Our starting design is a 94-residue minibinder that lays two of its helices against a Cro-like repressor protein from unclassified Caudoviricetes. Every structure and binding outcome here is computed by a prediction model, not measured.

Here is the target: MPASYLNDTIHRKSYHRVAQLRATHGYTQKQVAEAINMSRDHLASIESGRCWMSTKSLVNLSRFYGVSTDYLLGLSDVRTRAA

And here is the starting binder: SDVLIKILINAGAKKGPEIAANVAISLIKKLGKDEDEREKVFLKIVKTLMKRDKKITKEVLRKILERPDDLLKAGMSEKEAKNVLDTIFALIED

Folding the sequences together gives this model.
């Protein structure tokens, strides 16, 4: 699976979106990390792309921001899922 | 202090992105008593700029990127400054 180039592009879009959602909502890293039971350092690692989101982190961020998991993963530009 | 941030950032933005960036650094230094307060000041600056204009926001943030040591001079640790720079990168690069 030659995923490294495609994954890097999608991953960069993903972790930039996580950082963008927080900054545009005006939340500090501490505020979001506490809300989703994550350390601030772990959230910083996700937002910089040093770590991938786990499935748990992905679901928690999706619920916290009210956006689709596909949006957070960089797989879709649509923030919400259609019912 | 939110009113002060809005007044000074808008006045700086009228004069140009470099002046607005200098005002931003000064506000972080003067109002940011600790890491949490510095992050709140930074985020308020971003919000104020975005309400004004998305293009000027990116220009101001690019000016901050040109002199990353200013964040250290404003009182940030290297780790804190890196987190802010990563946020700026995310806001600029789409």

From the binder's third helix, Glu35, Asp36 and Glu39 form salt bridges with a basic patch on the target, made of Arg22, Lys30 and Arg40. Beside them, binder Leu43 rests on target Ala23, Gly26 and Thr28. On the binder's sixth helix, Lys79 pairs with target Asp41, Thr87 hydrogen-bonds to target Arg22, and Leu91 covers target Ala23. Toward the end of the binder chain, Ala90, Glu93 and Asp94 meet the target around Arg12, His16 and Gln20.

We begin with E39Q. Binder Glu39 forms salt bridges with target Arg22 and Arg40, leans on Thr28 and hydrogen-bonds to the backbone of Gln29. If this change is made, binding is likely to be poorer, so we keep the glutamate. Glutamine preserves the Thr28 contact and the backbone hydrogen bond but loses the salt bridges. With the shape nearly unchanged, the missing charge is the probable cause.

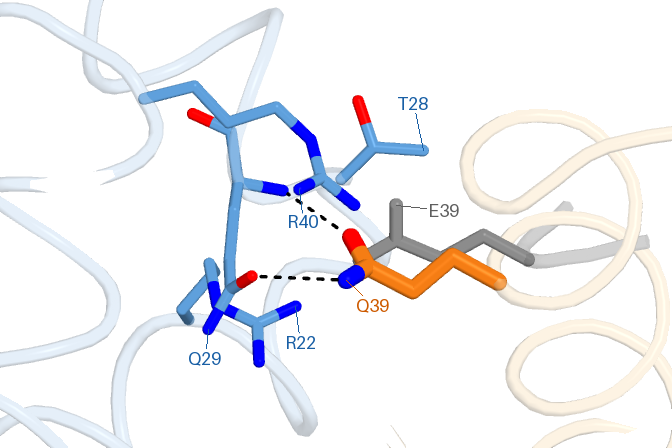
E39Q beside target Arg22, Thr28, Gln29 and Arg40, with the old side chain gray, the new one orange and the target's residues blue. Throughout, dashed lines are the polar contacts of just the one model drawn; the description keeps to bonds found in a majority of the models.

Next comes A90E, on the sixth helix. Binder Ala90 sits against target His16, and its backbone hydrogen-bonds to target Gln20. Once glutamate is in place, binding is expected to fall far below that of the starting design, and alanine stays. The variant cannot be placed reliably on the target. Perhaps a spot that suits a methyl group cannot comfortably take a long side chain.

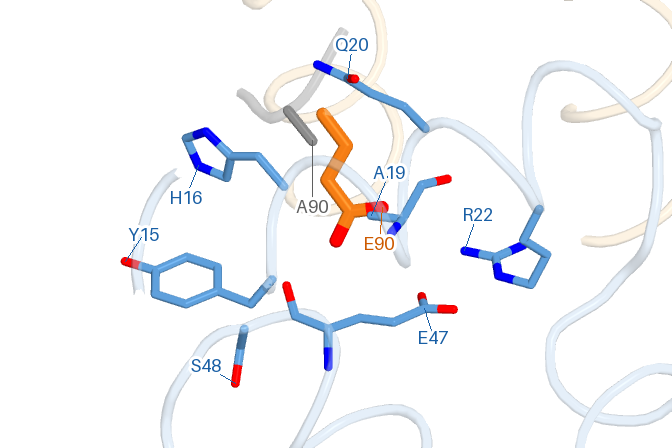
A90E laid onto the earlier design's pose, near target His16, Ala19, Gln20 and Glu47.

One residue back, we try F89E. Binder Phe89 only grazes target His16. This variant brings a large predicted gain in affinity and becomes the best design so far. Glu89 also only grazes His16, so direct contacts don't explain the gain. Target Arg12 is in the neighborhood, and longer-range attraction to its positive charge is one possibility.

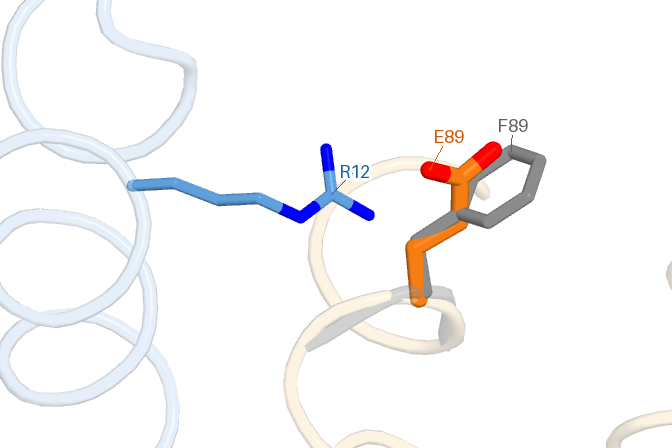
F89E shown with target Arg12.

At the same position, E89Q replaces that lightly touching glutamate with its neutral amide. Set against the best design so far, the variant is predicted to bind far more weakly, so Glu89 is retained. Gln89 has no lasting contact with the target, although binder Glu93 gains a backbone hydrogen bond to target Gln20. Since phenylalanine and glutamine both trail glutamate, the negative charge seems to matter more than polarity alone.

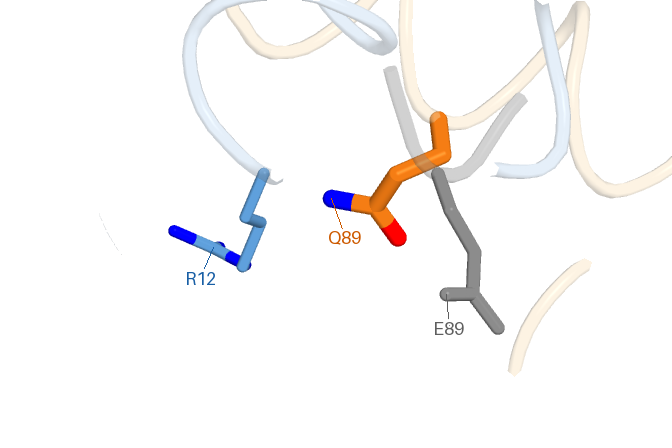
E89Q shown with target Arg12.

Now to the third helix and E35Y. Binder Glu35 lies along target Arg40 and forms a salt bridge with it. With tyrosine there, the binder ends up much worse in predicted binding, and the change is dropped. No dependable bound arrangement emerges, and this step alone cannot tell us whether the lost charge or the bulky ring is responsible.

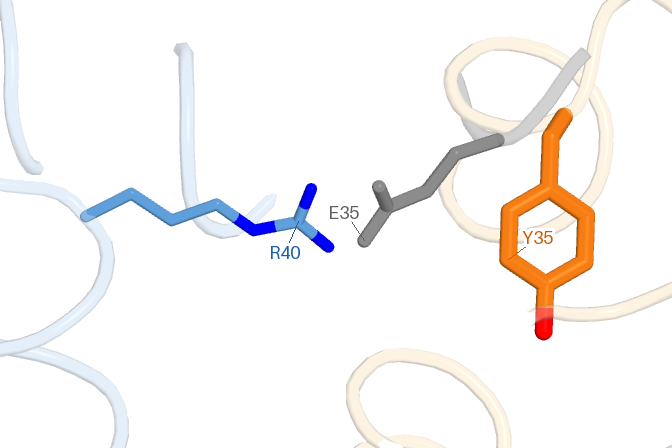
E35Y laid onto the earlier design's pose, beside target Arg40.

The next change is K40L, where binder Lys40 now just brushes target Thr28. If we make it, binding is likely to be comparable, and we stay with lysine. Leucine does settle against Thr28, whose methyl group is a reasonable partner for it, but that small contact apparently adds little.

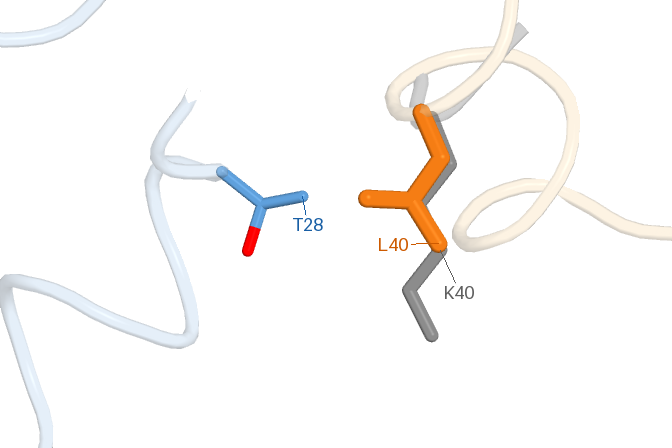
K40L next to target Thr28.

With E39K we return to the binder glutamate that bridges target Arg22 and Arg40 and touches Thr28 and Gln29. Once lysine takes its place, binding is expected to drop sharply relative to the best design so far, so Glu39 remains. The prediction offers no trustworthy placement for this variant. A positive charge between two arginines would presumably turn attraction into repulsion, which fits a larger loss than with neutral glutamine.

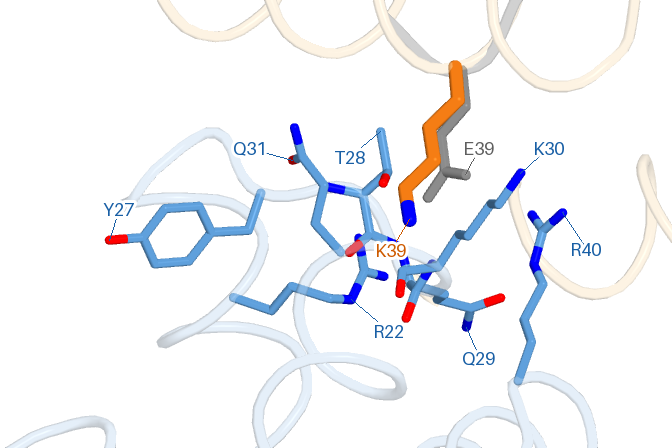
E39K laid onto the earlier design's pose, among target Arg22, Thr28, Gln29 and Arg40.

E93D shortens an acidic side chain by one carbon. At this stage, binder Glu93 simply rests against target His16. The result is a predicted gain in affinity, and we carry Asp93 forward alongside Glu89. Aspartate keeps the His16 contact and adds a hydrogen bond to it, while binder Asp94 comes to lie against target Gln20. The shorter side chain may let this end of the helix fit more closely.

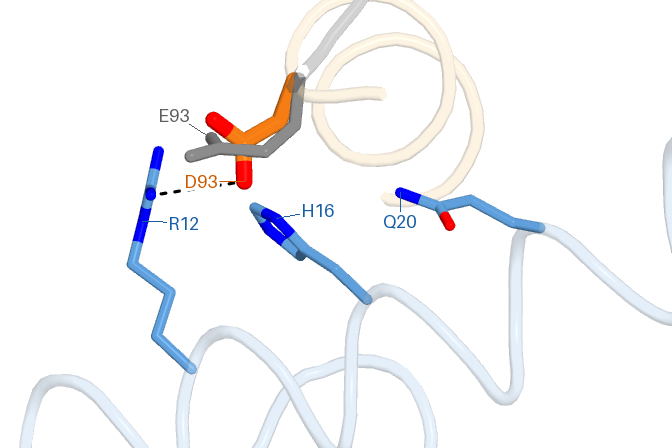
E93D with target Arg12, His16 and Gln20.

Next door is D94M, at the binder's terminal residue, where aspartate lies against target Gln20. Compared with the best design so far, the variant's modelled binding is superior, and Met94 is adopted. Methionine touches the same glutamine, so there is no new partner to credit. A flexible, nonpolar side chain may cover it better, and costs less to pull out of water than a carboxylate.

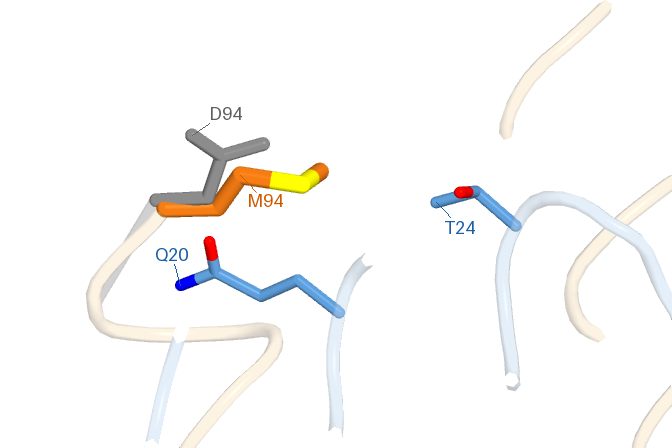
D94M with target Gln20 and Thr24.

We then try E35P, again replacing the binder glutamate that pairs with target Arg40. As for this change, the binder is predicted to end up binding about as well as before, and Glu35 is left in place. Proline makes no persistent contact with the target, so the salt bridge looks dispensable. That suggests the trouble with tyrosine came from the ring itself more than from the lost charge.

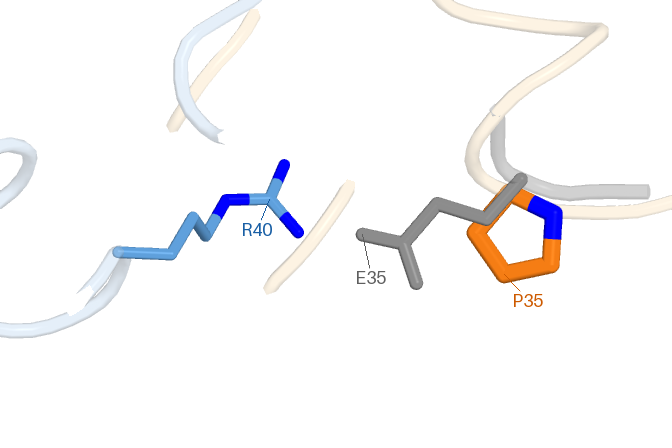
E35P beside target Arg40.

E39I puts a branched hydrocarbon where binder Glu39 meets target Arg22, Thr28, Gln29 and Arg40. If this change is made, binding is likely to be far poorer, and we discard it. The bound arrangement is too uncertain to read contacts from. Isoleucine can offer neither the salt bridges nor the side-chain hydrogen bond that glutamine kept, which may explain the size of the loss.

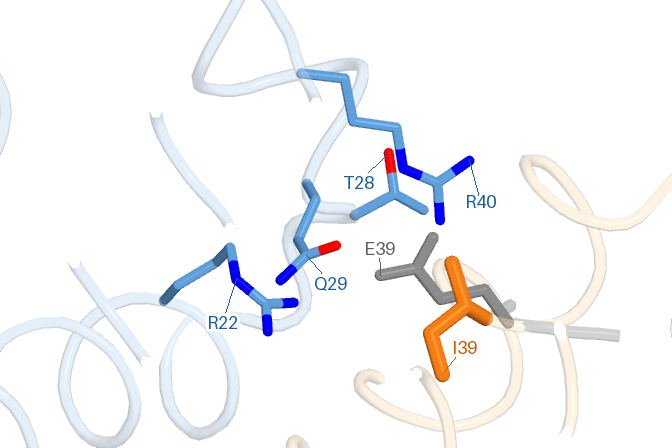
E39I laid onto the earlier design's pose, with target Arg22, Thr28, Gln29 and Arg40.

Back at the binder's tail, M94H replaces the methionine resting on target Gln20. Once histidine is there, binding is expected to decrease, so Met94 stays. Histidine still touches Gln20, and binder Met50 picks up a contact with target Thr24, so the contacts don't account for the decline. It does fit the idea that this position prefers a nonpolar chain to a polar group.

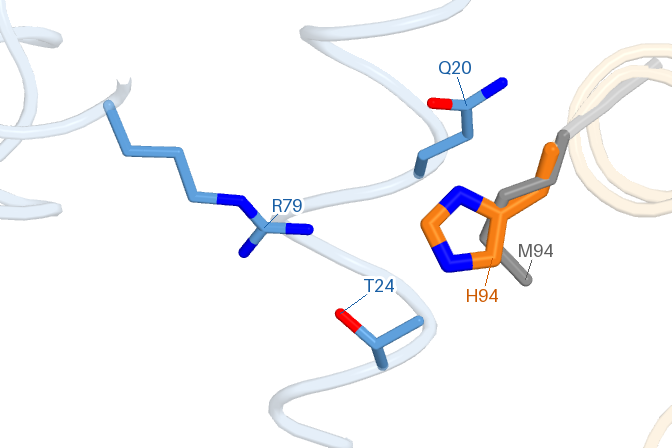
M94H with target Gln20, Thr24 and Arg79.

The following step is A90Q, at the binder alanine that sits on target His16 and bonds through its backbone to target Gln20. This variant gives a large predicted loss of affinity and is set aside. It finds no well-defined position on the target. Because glutamine is neutral, the earlier result with glutamate is hard to blame on charge alone, and size becomes the likelier explanation.

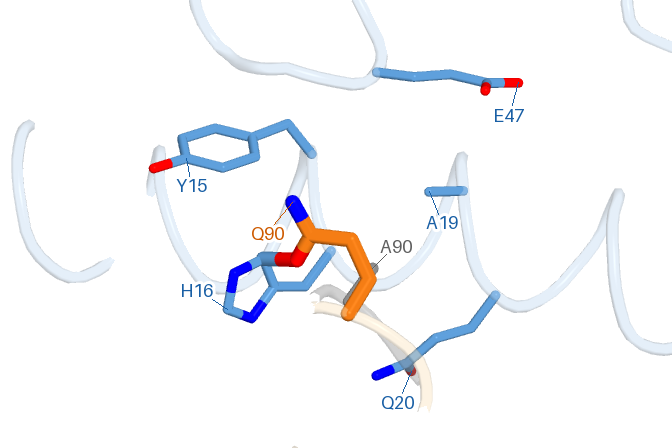
A90Q among target Tyr15, His16, Ala19, Gln20 and Glu47.

K40L now comes up again, this time in a binder carrying Asp93 and Met94, with Lys40 still only skimming target Thr28. Set against the best design so far, its computed binding is indistinguishable, and lysine is kept. Leucine again makes fuller contact with Thr28. In both backgrounds, then, this position appears peripheral to the interface.

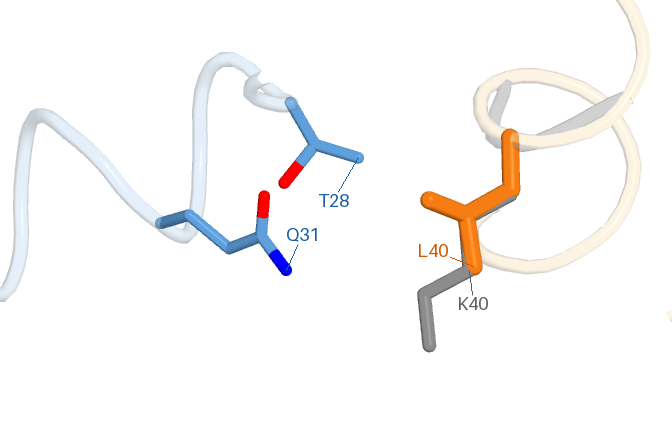
K40L with target Thr28 and Gln31.

On the sixth helix, K79H changes the binder lysine that forms a salt bridge with target Asp41. Here the binder ends up with about the same predicted affinity, and we continue with Lys79. Histidine hydrogen-bonds to the same aspartate. Either one polar interaction stands in for the other, or this pairing contributes little to begin with.

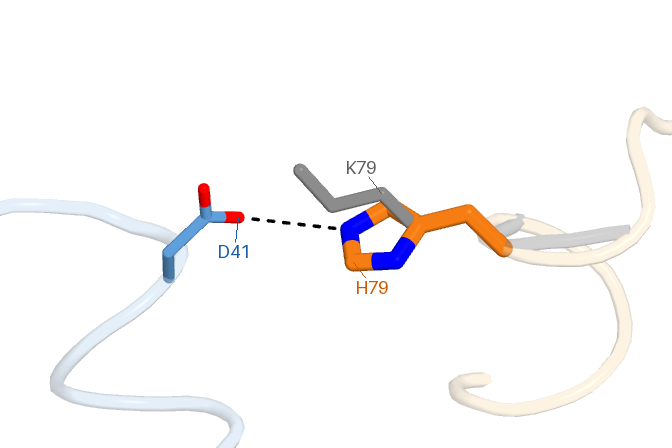
K79H beside target Asp41.

A90K brings a positive side chain to the binder position where alanine meets target His16 and Gln20. If we make this change, binding is likely to be much poorer, so Ala90 holds. Lysine lies against target Tyr15, His16 and Ala19, keeps the backbone bond to Gln20, and hydrogen-bonds to the backbone of target Glu47. Those added contacts don't explain a loss. But acidic, neutral and basic replacements have all fared badly, suggesting that a long side chain disturbs how the helix sits.

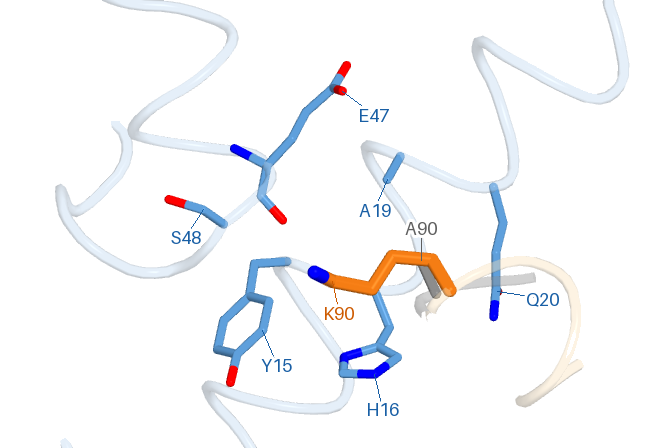
A90K among target Tyr15, His16, Ala19, Gln20 and Glu47.

D93N removes the charge from binder Asp93, which touches target His16 and hydrogen-bonds to it. With asparagine in place, binding is expected to stay level with the best design so far, and we keep aspartate. Asn93 still rests on His16 but loses the hydrogen bond. So the earlier gain over glutamate probably owes more to shorter length than to that bond.

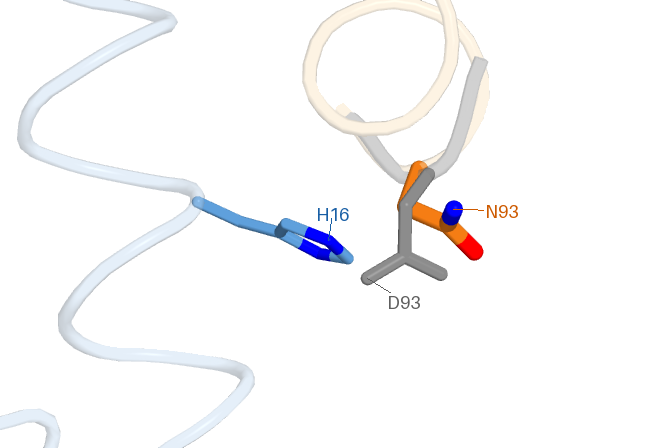
D93N beside target His16.

Then we have N83S. Binder Asn83, which started out hydrogen-bonded to target Gln29, now makes only glancing contact with target Gln29, Arg40 and Ala44. The variant comes out even in predicted affinity and is not taken up. Serine still brushes Gln29 and Ala44, and neither side chain seems to bear much of the load.

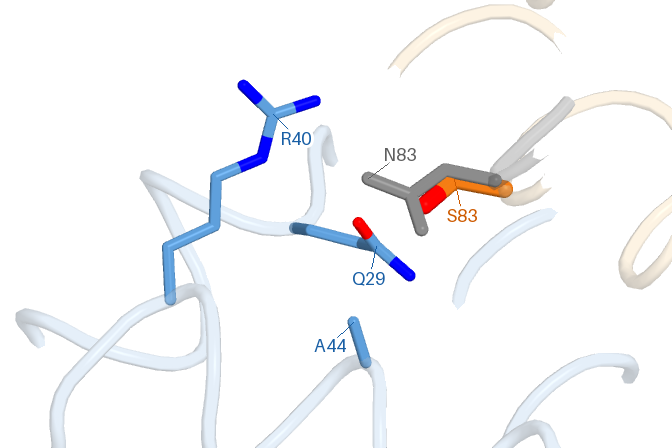
N83S with target Gln29, Arg40 and Ala44.

The best design overall is therefore F89E/E93D/D94M. It is predicted to bind far better than the starting design, and its interface is modelled with confidence.

Here is its sequence: SDVLIKILINAGAKKGPEIAANVAISLIKKLGKDEDEREKVFLKIVKTLMKRDKKITKEVLRKILERPDDLLKAGMSEKEAKNVLDTIEALIDM

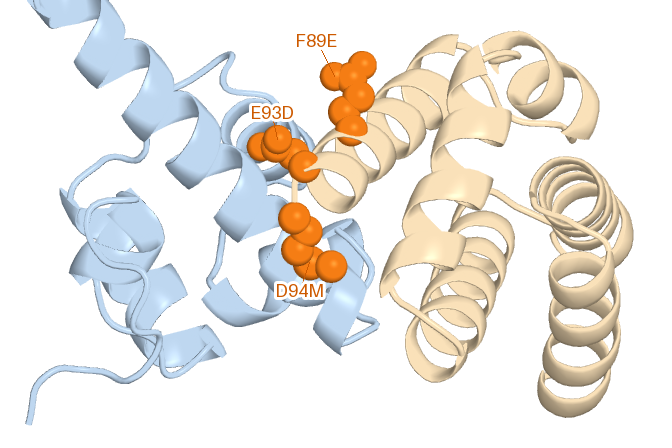
The whole final complex, with the target pale blue, the binder pale orange and the side chains changed by F89E/E93D/D94M as orange spheres.

So what does this target want from a binder? The predictions favor a glutamate at binder position 39, facing target Arg22 and Arg40, and a small residue, alanine, at position 90 against target His16. They also favor a negative charge at 89, even without a firm contact, a short polar side chain at 93, and methionine over aspartate or histidine at 94. Binder Leu43, Thr87 and Leu91 contact the target in both the starting and final designs, though no step tests them.

There appears to be more freedom at binder positions 40, 79 and 83, and position 35 accepts proline. What the predictions warn against is a long side chain at 90, a neutral or positive one at 39, giving up the charge at 89, or a bulky tyrosine at 35.